# Mutations in a nanobody designed against a DUF1507 family protein

Target, a DUF1507 family protein from Bacillaceae: MEEANVGIKARALNLLRNEANKIEYLLIVQKEKMEVPTRPMYEEILNTHIFGLSKTIDFVIRLKLVSESEGKEILLELERKLYKHINVS

Starting nanobody, numbered sequentially along the chain: QVQLVESGGGLVQAGGSLRLSCAASGRTLNILFMGWFRQAQGKEREFVATILLFFSKTYYTNSVKGRFTISRDDATNTVYLQMNSLKPEDTAIYYCAATEFPSTSQARRAGVYNYWGQGTQVTVSS

The two are predicted to dock like this:
Amino acid sequence: MEEANVGIKARALNLLRNEANKIEYLLIVQKEKMEVPTRPMYEEILNTHIFGLSKTIDFVIRLKLVSESEGKEILLELERKLYKHINVS
Amino acid sequence: QVQLVESGGGLVQAGGSLRLSCAASGRTLNILFMGWFRQAQGKEREFVATILLFFSKTYYTNSVKGRFTISRDDATNTVYLQMNSLKPEDTAIYYCAATEFPSTSQARRAGVYNYWGQGTQVTVSS
């Protein structure tokens, strides 16, 4: 594995994880500002952001900067974090 | 490009069980919902069940609740429909479908699904 490819891969993963963190943060802020939670609307907004992240990850995978397994893991990690926020009473 | 291949259909007696499988291949990372629709002869295609792959949250049409279970294998791009307590009115061609469309409220509509399998026949005899 070439040094340049390793450096770019690490940067791509960091950027993708930062995007996932922004989605988590947006969810926290959105949840705090809603007077009456409307679960279908909340879910729709979340699905849209997850879709956007999945498209960005797919693009990076197609450039061969990140593997499919690495991209899937980012989404799985985000799912775990978001699940805690959605299910907390 | 996403390809869907169904399996598991067949002939079964009323009260029996079948398990349908749908294997997805290709560019599947963007798929948000995978589900099942069915079409009985002379009828319109109707929603059966769908799963939001993120969270594995499941949705069913009322006539199959408690009898059918949709699930996914976290390790693969495969979705299953476990059909129990089958009735003759469940006889239909069952289609696997997948969509990138990010709307739970629209995920019951066939028109929002971009990718479809070939269909597998389920026949329930009385």

All structures and binding effects described here were computed rather than measured.

## Round 1: F55P

Binder F55, in CDR2, packed against target L46, E79, L82, Y83 and I86, and its backbone hydrogen-bonded to E79. The binder with F55P was predicted to underperform the starting design. No reliable pose emerged. Proline lacks both the aromatic ring and a backbone NH, and either loss may have mattered.

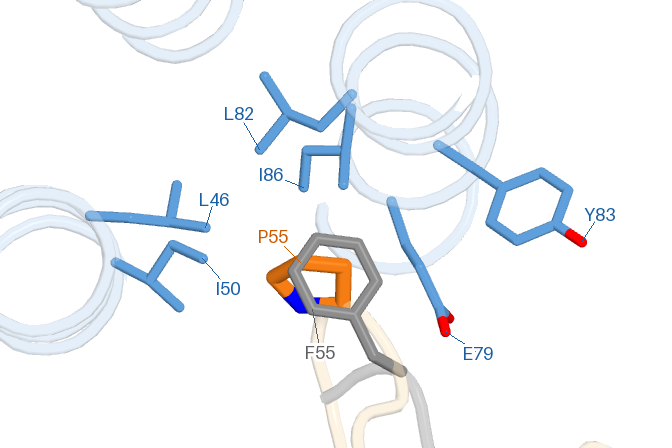
F55P near target L46, E79, L82 and Y83, with the old side chain gray, the new one orange and target residues blue. Dashes in these pictures mark polar contacts in a single prediction; a bond that most other predictions lack is treated as absent in the text.

## Round 2: F54N

Binder F54, also in CDR2, lay against target I50, L78, E79 and L82. When F54N was tried, modelled binding dropped. The complex could not be placed with confidence, plausibly because a small polar amide suited this largely hydrophobic patch poorly.

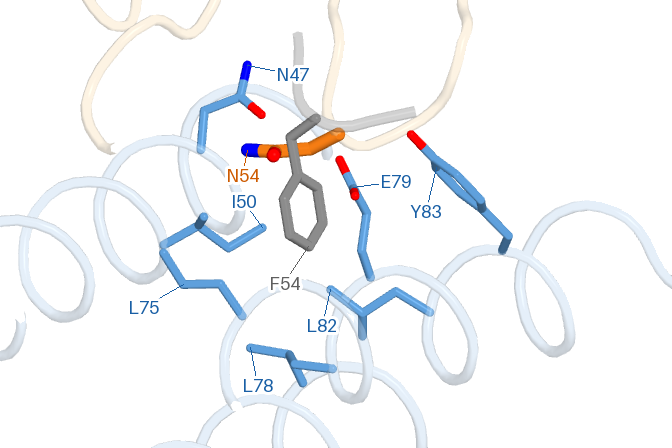
F54N with target I50, L78, E79 and L82.

## Round 3: L29Y

Binder L29, in CDR1, touched target I57, D58 and L75. L29Y did essentially nothing to predicted binding and was not kept. The tyrosine hydrogen-bonded to target D58 and reached I61 and E68, but left I57 and L75, so gains and losses may have cancelled.

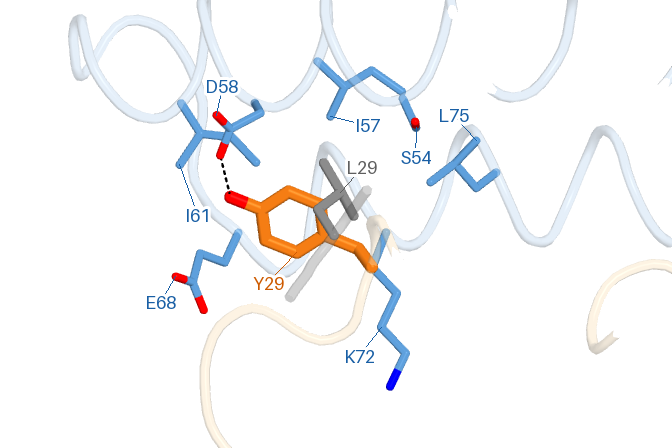
L29Y with target I57, D58, I61, E68 and L75.

## Round 4: F54V

F54V replaced the binder ring that rested on target I50, L78, E79 and L82. For computed binding, it was detrimental. No dependable pose was found. Valine is hydrophobic but short, suggesting that this site also required bulk.

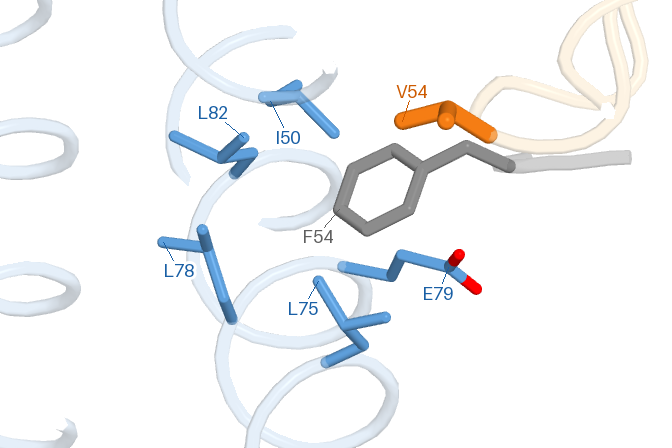
F54V with target I50, L78, E79 and L82.

## Round 5: L29I

L29I exchanged the binder leucine touching target I57, D58 and L75 for its isomer. The model indicated that this probably left the binder holding the target more tightly, and it became the best design so far. Isoleucine retained those contacts and added target K72, while binder N30 gained a hydrogen bond to target D58 and binder P102 met target F51. Branching nearer the backbone may have seated CDR1 better.

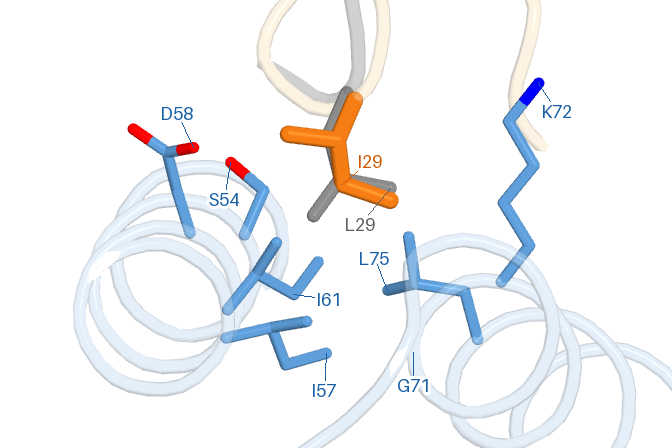
L29I with target I57, D58, K72 and L75.

## Round 6: F55A

The binder was altered by F55A, removing the ring that contacted target L46, E79, L82, Y83 and I86. Its predicted grip loosened relative to the L29I design. The pose was uncertain. Because alanine retains a backbone NH, the missing ring was the likely cause.

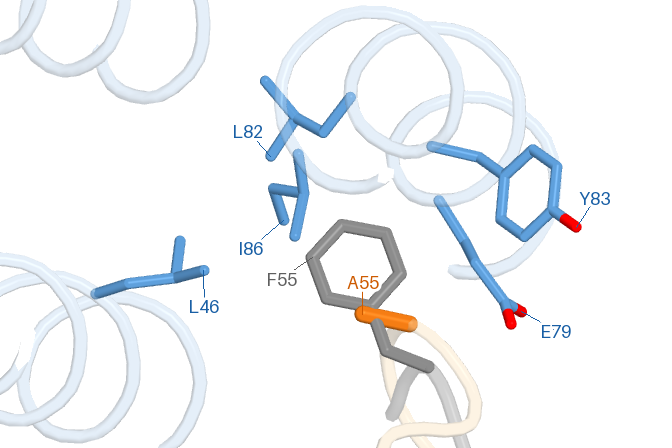
F55A with target L46, E79, L82, Y83 and I86.

## Round 7: N30L and P102A

Binder N30, in CDR1, hydrogen-bonded to target S54 and D58 and packed against K55 and D58; binder P102, in CDR3, touched target N47 and F51. The binder with N30L and P102A was predicted to outbind the best design so far, and both mutations were carried forward.

L30 kept the packing without the hydrogen bonds, and the A102 backbone hydrogen-bonded to target N47. Binder F101 settled against target N47 and F51, while binder L32 moved from F51 to N47. Removing proline may have let CDR3 adjust, but neither mutation was tested alone, so the credit could not be divided.

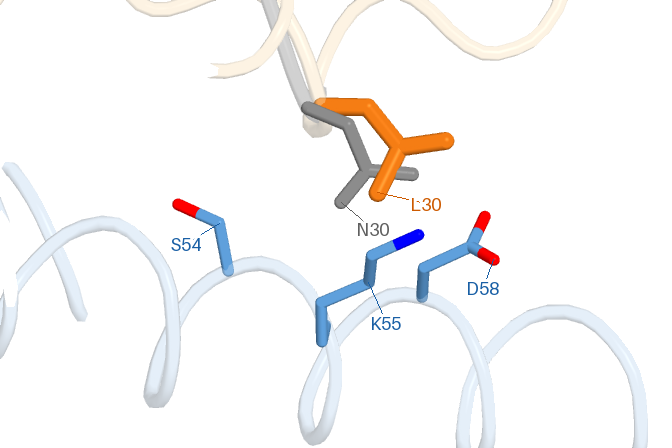
N30L with target S54, K55 and D58.

## Round 8: I29L

Binder I29 contacted target I57, D58, K72 and L75. With the reversion I29L, modelled binding fell sharply. No credible pose remained, although leucine had been accommodated in the starting design. The mutations at positions 30 and 102 may have increased the dependence on isoleucine's shape.

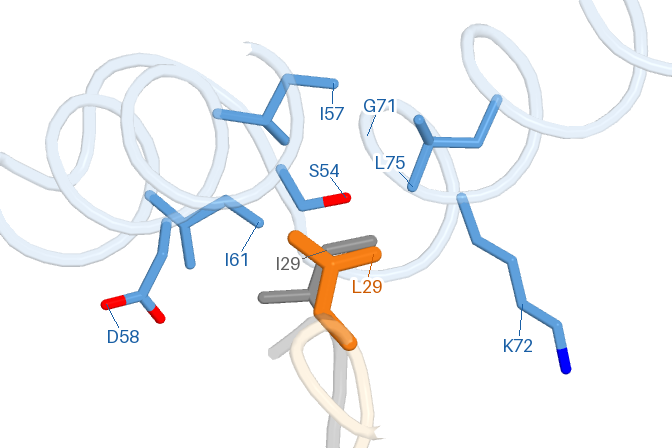
I29L with target I57, D58, K72 and L75.

## Round 9: L32Q

Binder L32, in CDR1, packed against target N47 and I50. The effect of L32Q was to reduce predicted binding. Glutamine only grazed target N47 and F51, and the salt bridge from binder E100 to target K55 disappeared, as did binder F101's contact with N47. Leucine may have supported neighbouring contacts in addition to making its own.

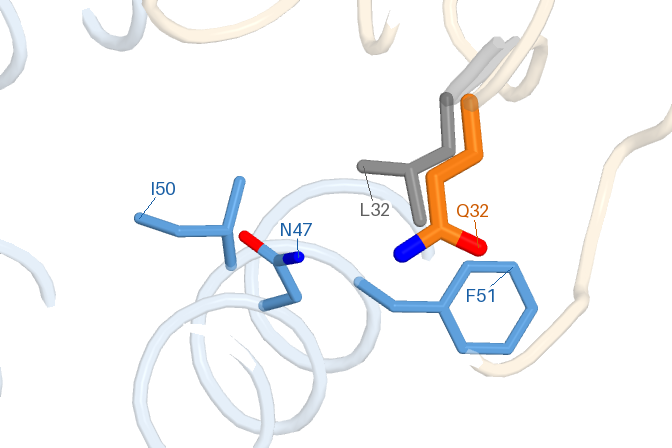
L32Q with target N47, I50 and F51.

## Round 10: K57R

Binder K57, in CDR2, formed a salt bridge with target E43 while lying near the like-charged target R39. For computed binding, K57R was neutral, and lysine was retained. Arginine preserved both the attraction and the repulsion, which probably explained the similar result.

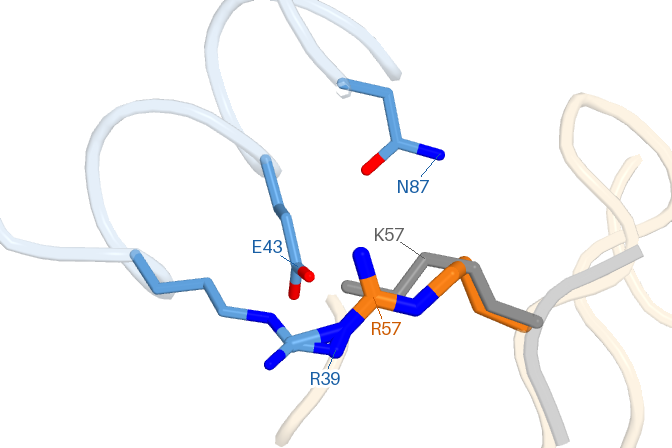
K57R with target R39 and E43.

## Round 11: L52R and F55A

Binder L52, in CDR2, only brushed target N47, whereas binder F55 covered target L46, E79, L82, Y83 and I86. Together, L52R and F55A were expected to leave the binder attached less tightly, and the pair was not adopted. R52 made only marginal contact with target E43, L46 and N47. A55 kept the backbone hydrogen bond to target E79 but none of the packing, a likely liability given round 6.

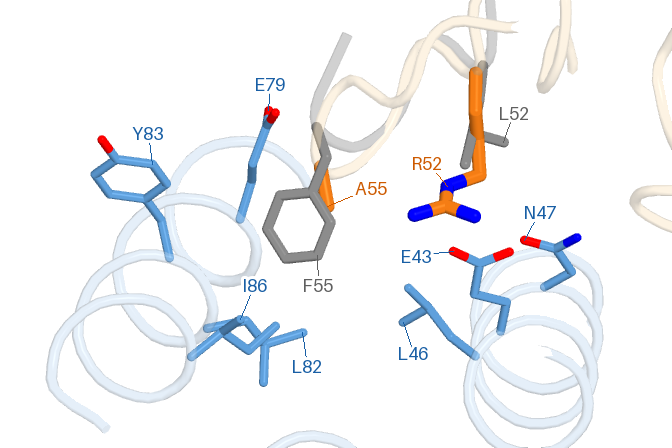
L52R and F55A with target E43, L46, N47, E79, L82 and Y83.

## Round 12: L52R

The binder was altered by L52R alone, replacing the leucine that skimmed target N47. Its predicted grip tightened, making this the best design so far. R52 formed a salt bridge with target E43 and a hydrogen bond to N47, and binder T104 also gained a hydrogen bond to N47. A long cationic side chain appeared to suit this polar, acidic patch. The contrast with round 11 implicated F55A in that loss and suggested that R52 needed the F55 ring to hold CDR2 in place.

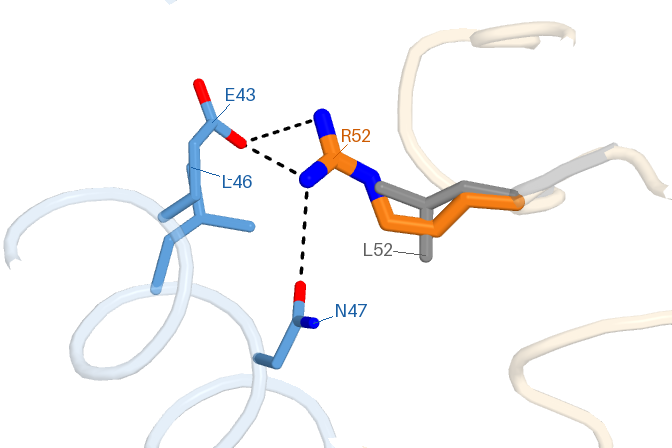
L52R with target E43, L46 and N47.

## Round 13: S103P

Binder S103, in CDR3, lightly touched target E44 and N47. The binder with S103P was predicted to fall far short of the best design so far. Proline barely reached target E44, and target N47 lost its hydrogen bond with binder R52 and its packing with binder L32. Serine's sparse contacts did not explain so large an effect; proline may have distorted the loop.

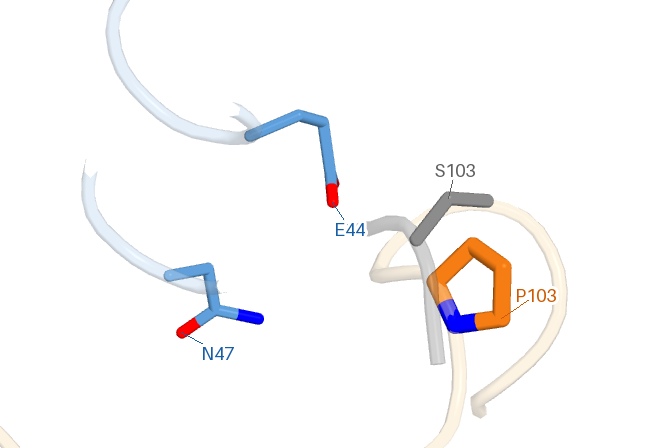
S103P with target E44 and N47.

## Round 14: F55Y

Binder F55 rested on target L46, E79, L82 and Y83. When F55Y was tried, modelled binding dropped steeply. Tyrosine kept the backbone hydrogen bond to target E79 and the packing on L82 and Y83, but no longer packed on L46 or E79. The salt bridge from binder E100 to target K55 was also lost. The added hydroxyl may have displaced the ring from a closely fitting site.

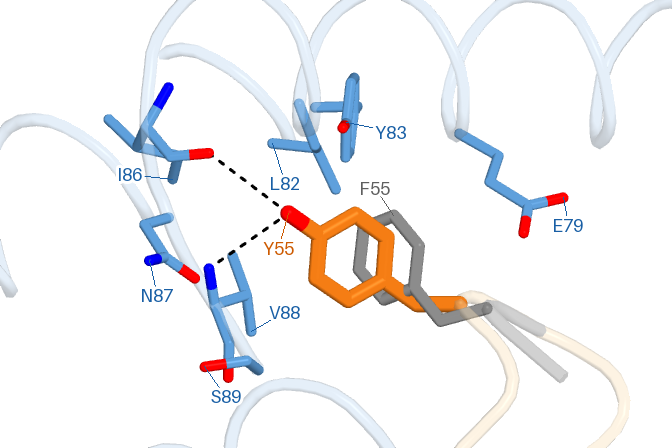
F55Y with target E79, L82, Y83 and I86.

## Round 15: F54L

Binder F54 spanned target L46, I50, L78, E79 and L82. What F54L did to predicted binding was to reduce it greatly. Leucine reached only target I50 and E79, and binder L32, R52 and F101 lost interactions with target N47. As with valine, an aliphatic side chain seemed unable to fill the space the ring had occupied.

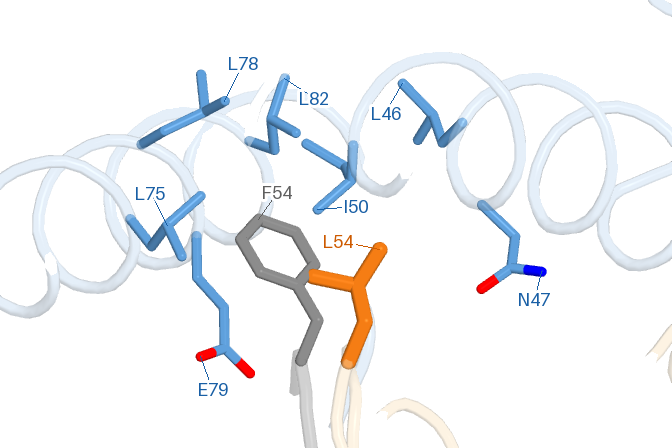
F54L with target L46, I50, L78, E79 and L82.

## Round 16: L32I

Binder L32 lay against target N47. For computed binding, L32I was strongly detrimental. Isoleucine packed on target F51 instead, and, as with glutamine, binder E100 lost its salt bridge to target K55 and binder F101 left target N47. This suggested that leucine's particular shape helped position CDR3.

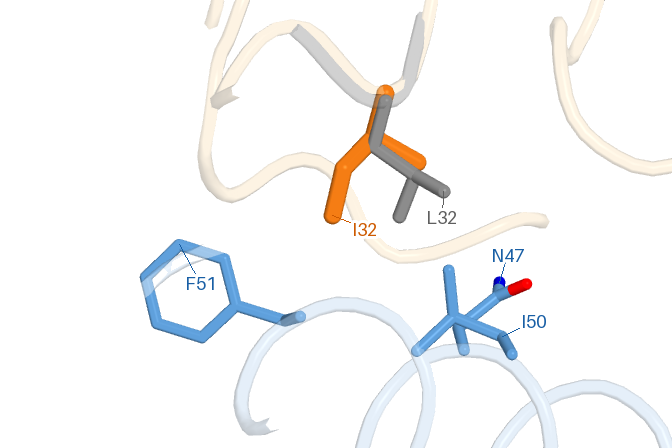
L32I with target N47, I50 and F51.

## Final design and the target's preferences

The best design overall came from round 12 and carried L29I, N30L, L52R and P102A. It was predicted to bind far better than the starting nanobody, with moderate confidence in the modelled interface.

Final sequence: QVQLVESGGGLVQAGGSLRLSCAASGRTILILFMGWFRQAQGKEREFVATIRLFFSKTYYTNSVKGRFTISRDDATNTVYLQMNSLKPEDTAIYYCAATEFASTSQARRAGVYNYWGQGTQVTVSS

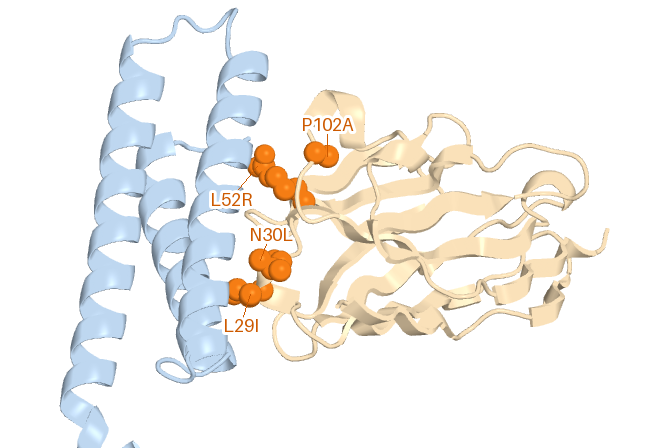
The final complex, with the target pale blue, the binder pale orange and side chains that differ from the start as orange spheres.

The predictions favored phenylalanine at binder positions 54 and 55, covering the helical surface formed by target L46, I50, L78, E79, L82 and Y83. In CDR1, they favored isoleucine at 29, against target I57, D58, K72 and L75, and leucine at 32, against target N47. L30 and A102 were supported only as a pair.

Around this packing, the predictions favored complementary charges and hydrogen bonds: binder R52 with target E43 and N47, binder E100 with target K55, and the backbones of binder A102 and T104 with target N47 and E44, respectively. Lysine and arginine served about equally at binder position 57.

The changes to avoid, according to the predictions, were smaller or more polar residues at binder positions 54 and 55, glutamine at 32 and proline at 103. Even conservative exchanges, namely leucine at 29, isoleucine at 32 and tyrosine at 55, carried large predicted costs, suggesting that this target called for exact side-chain shape as well as hydrophobicity.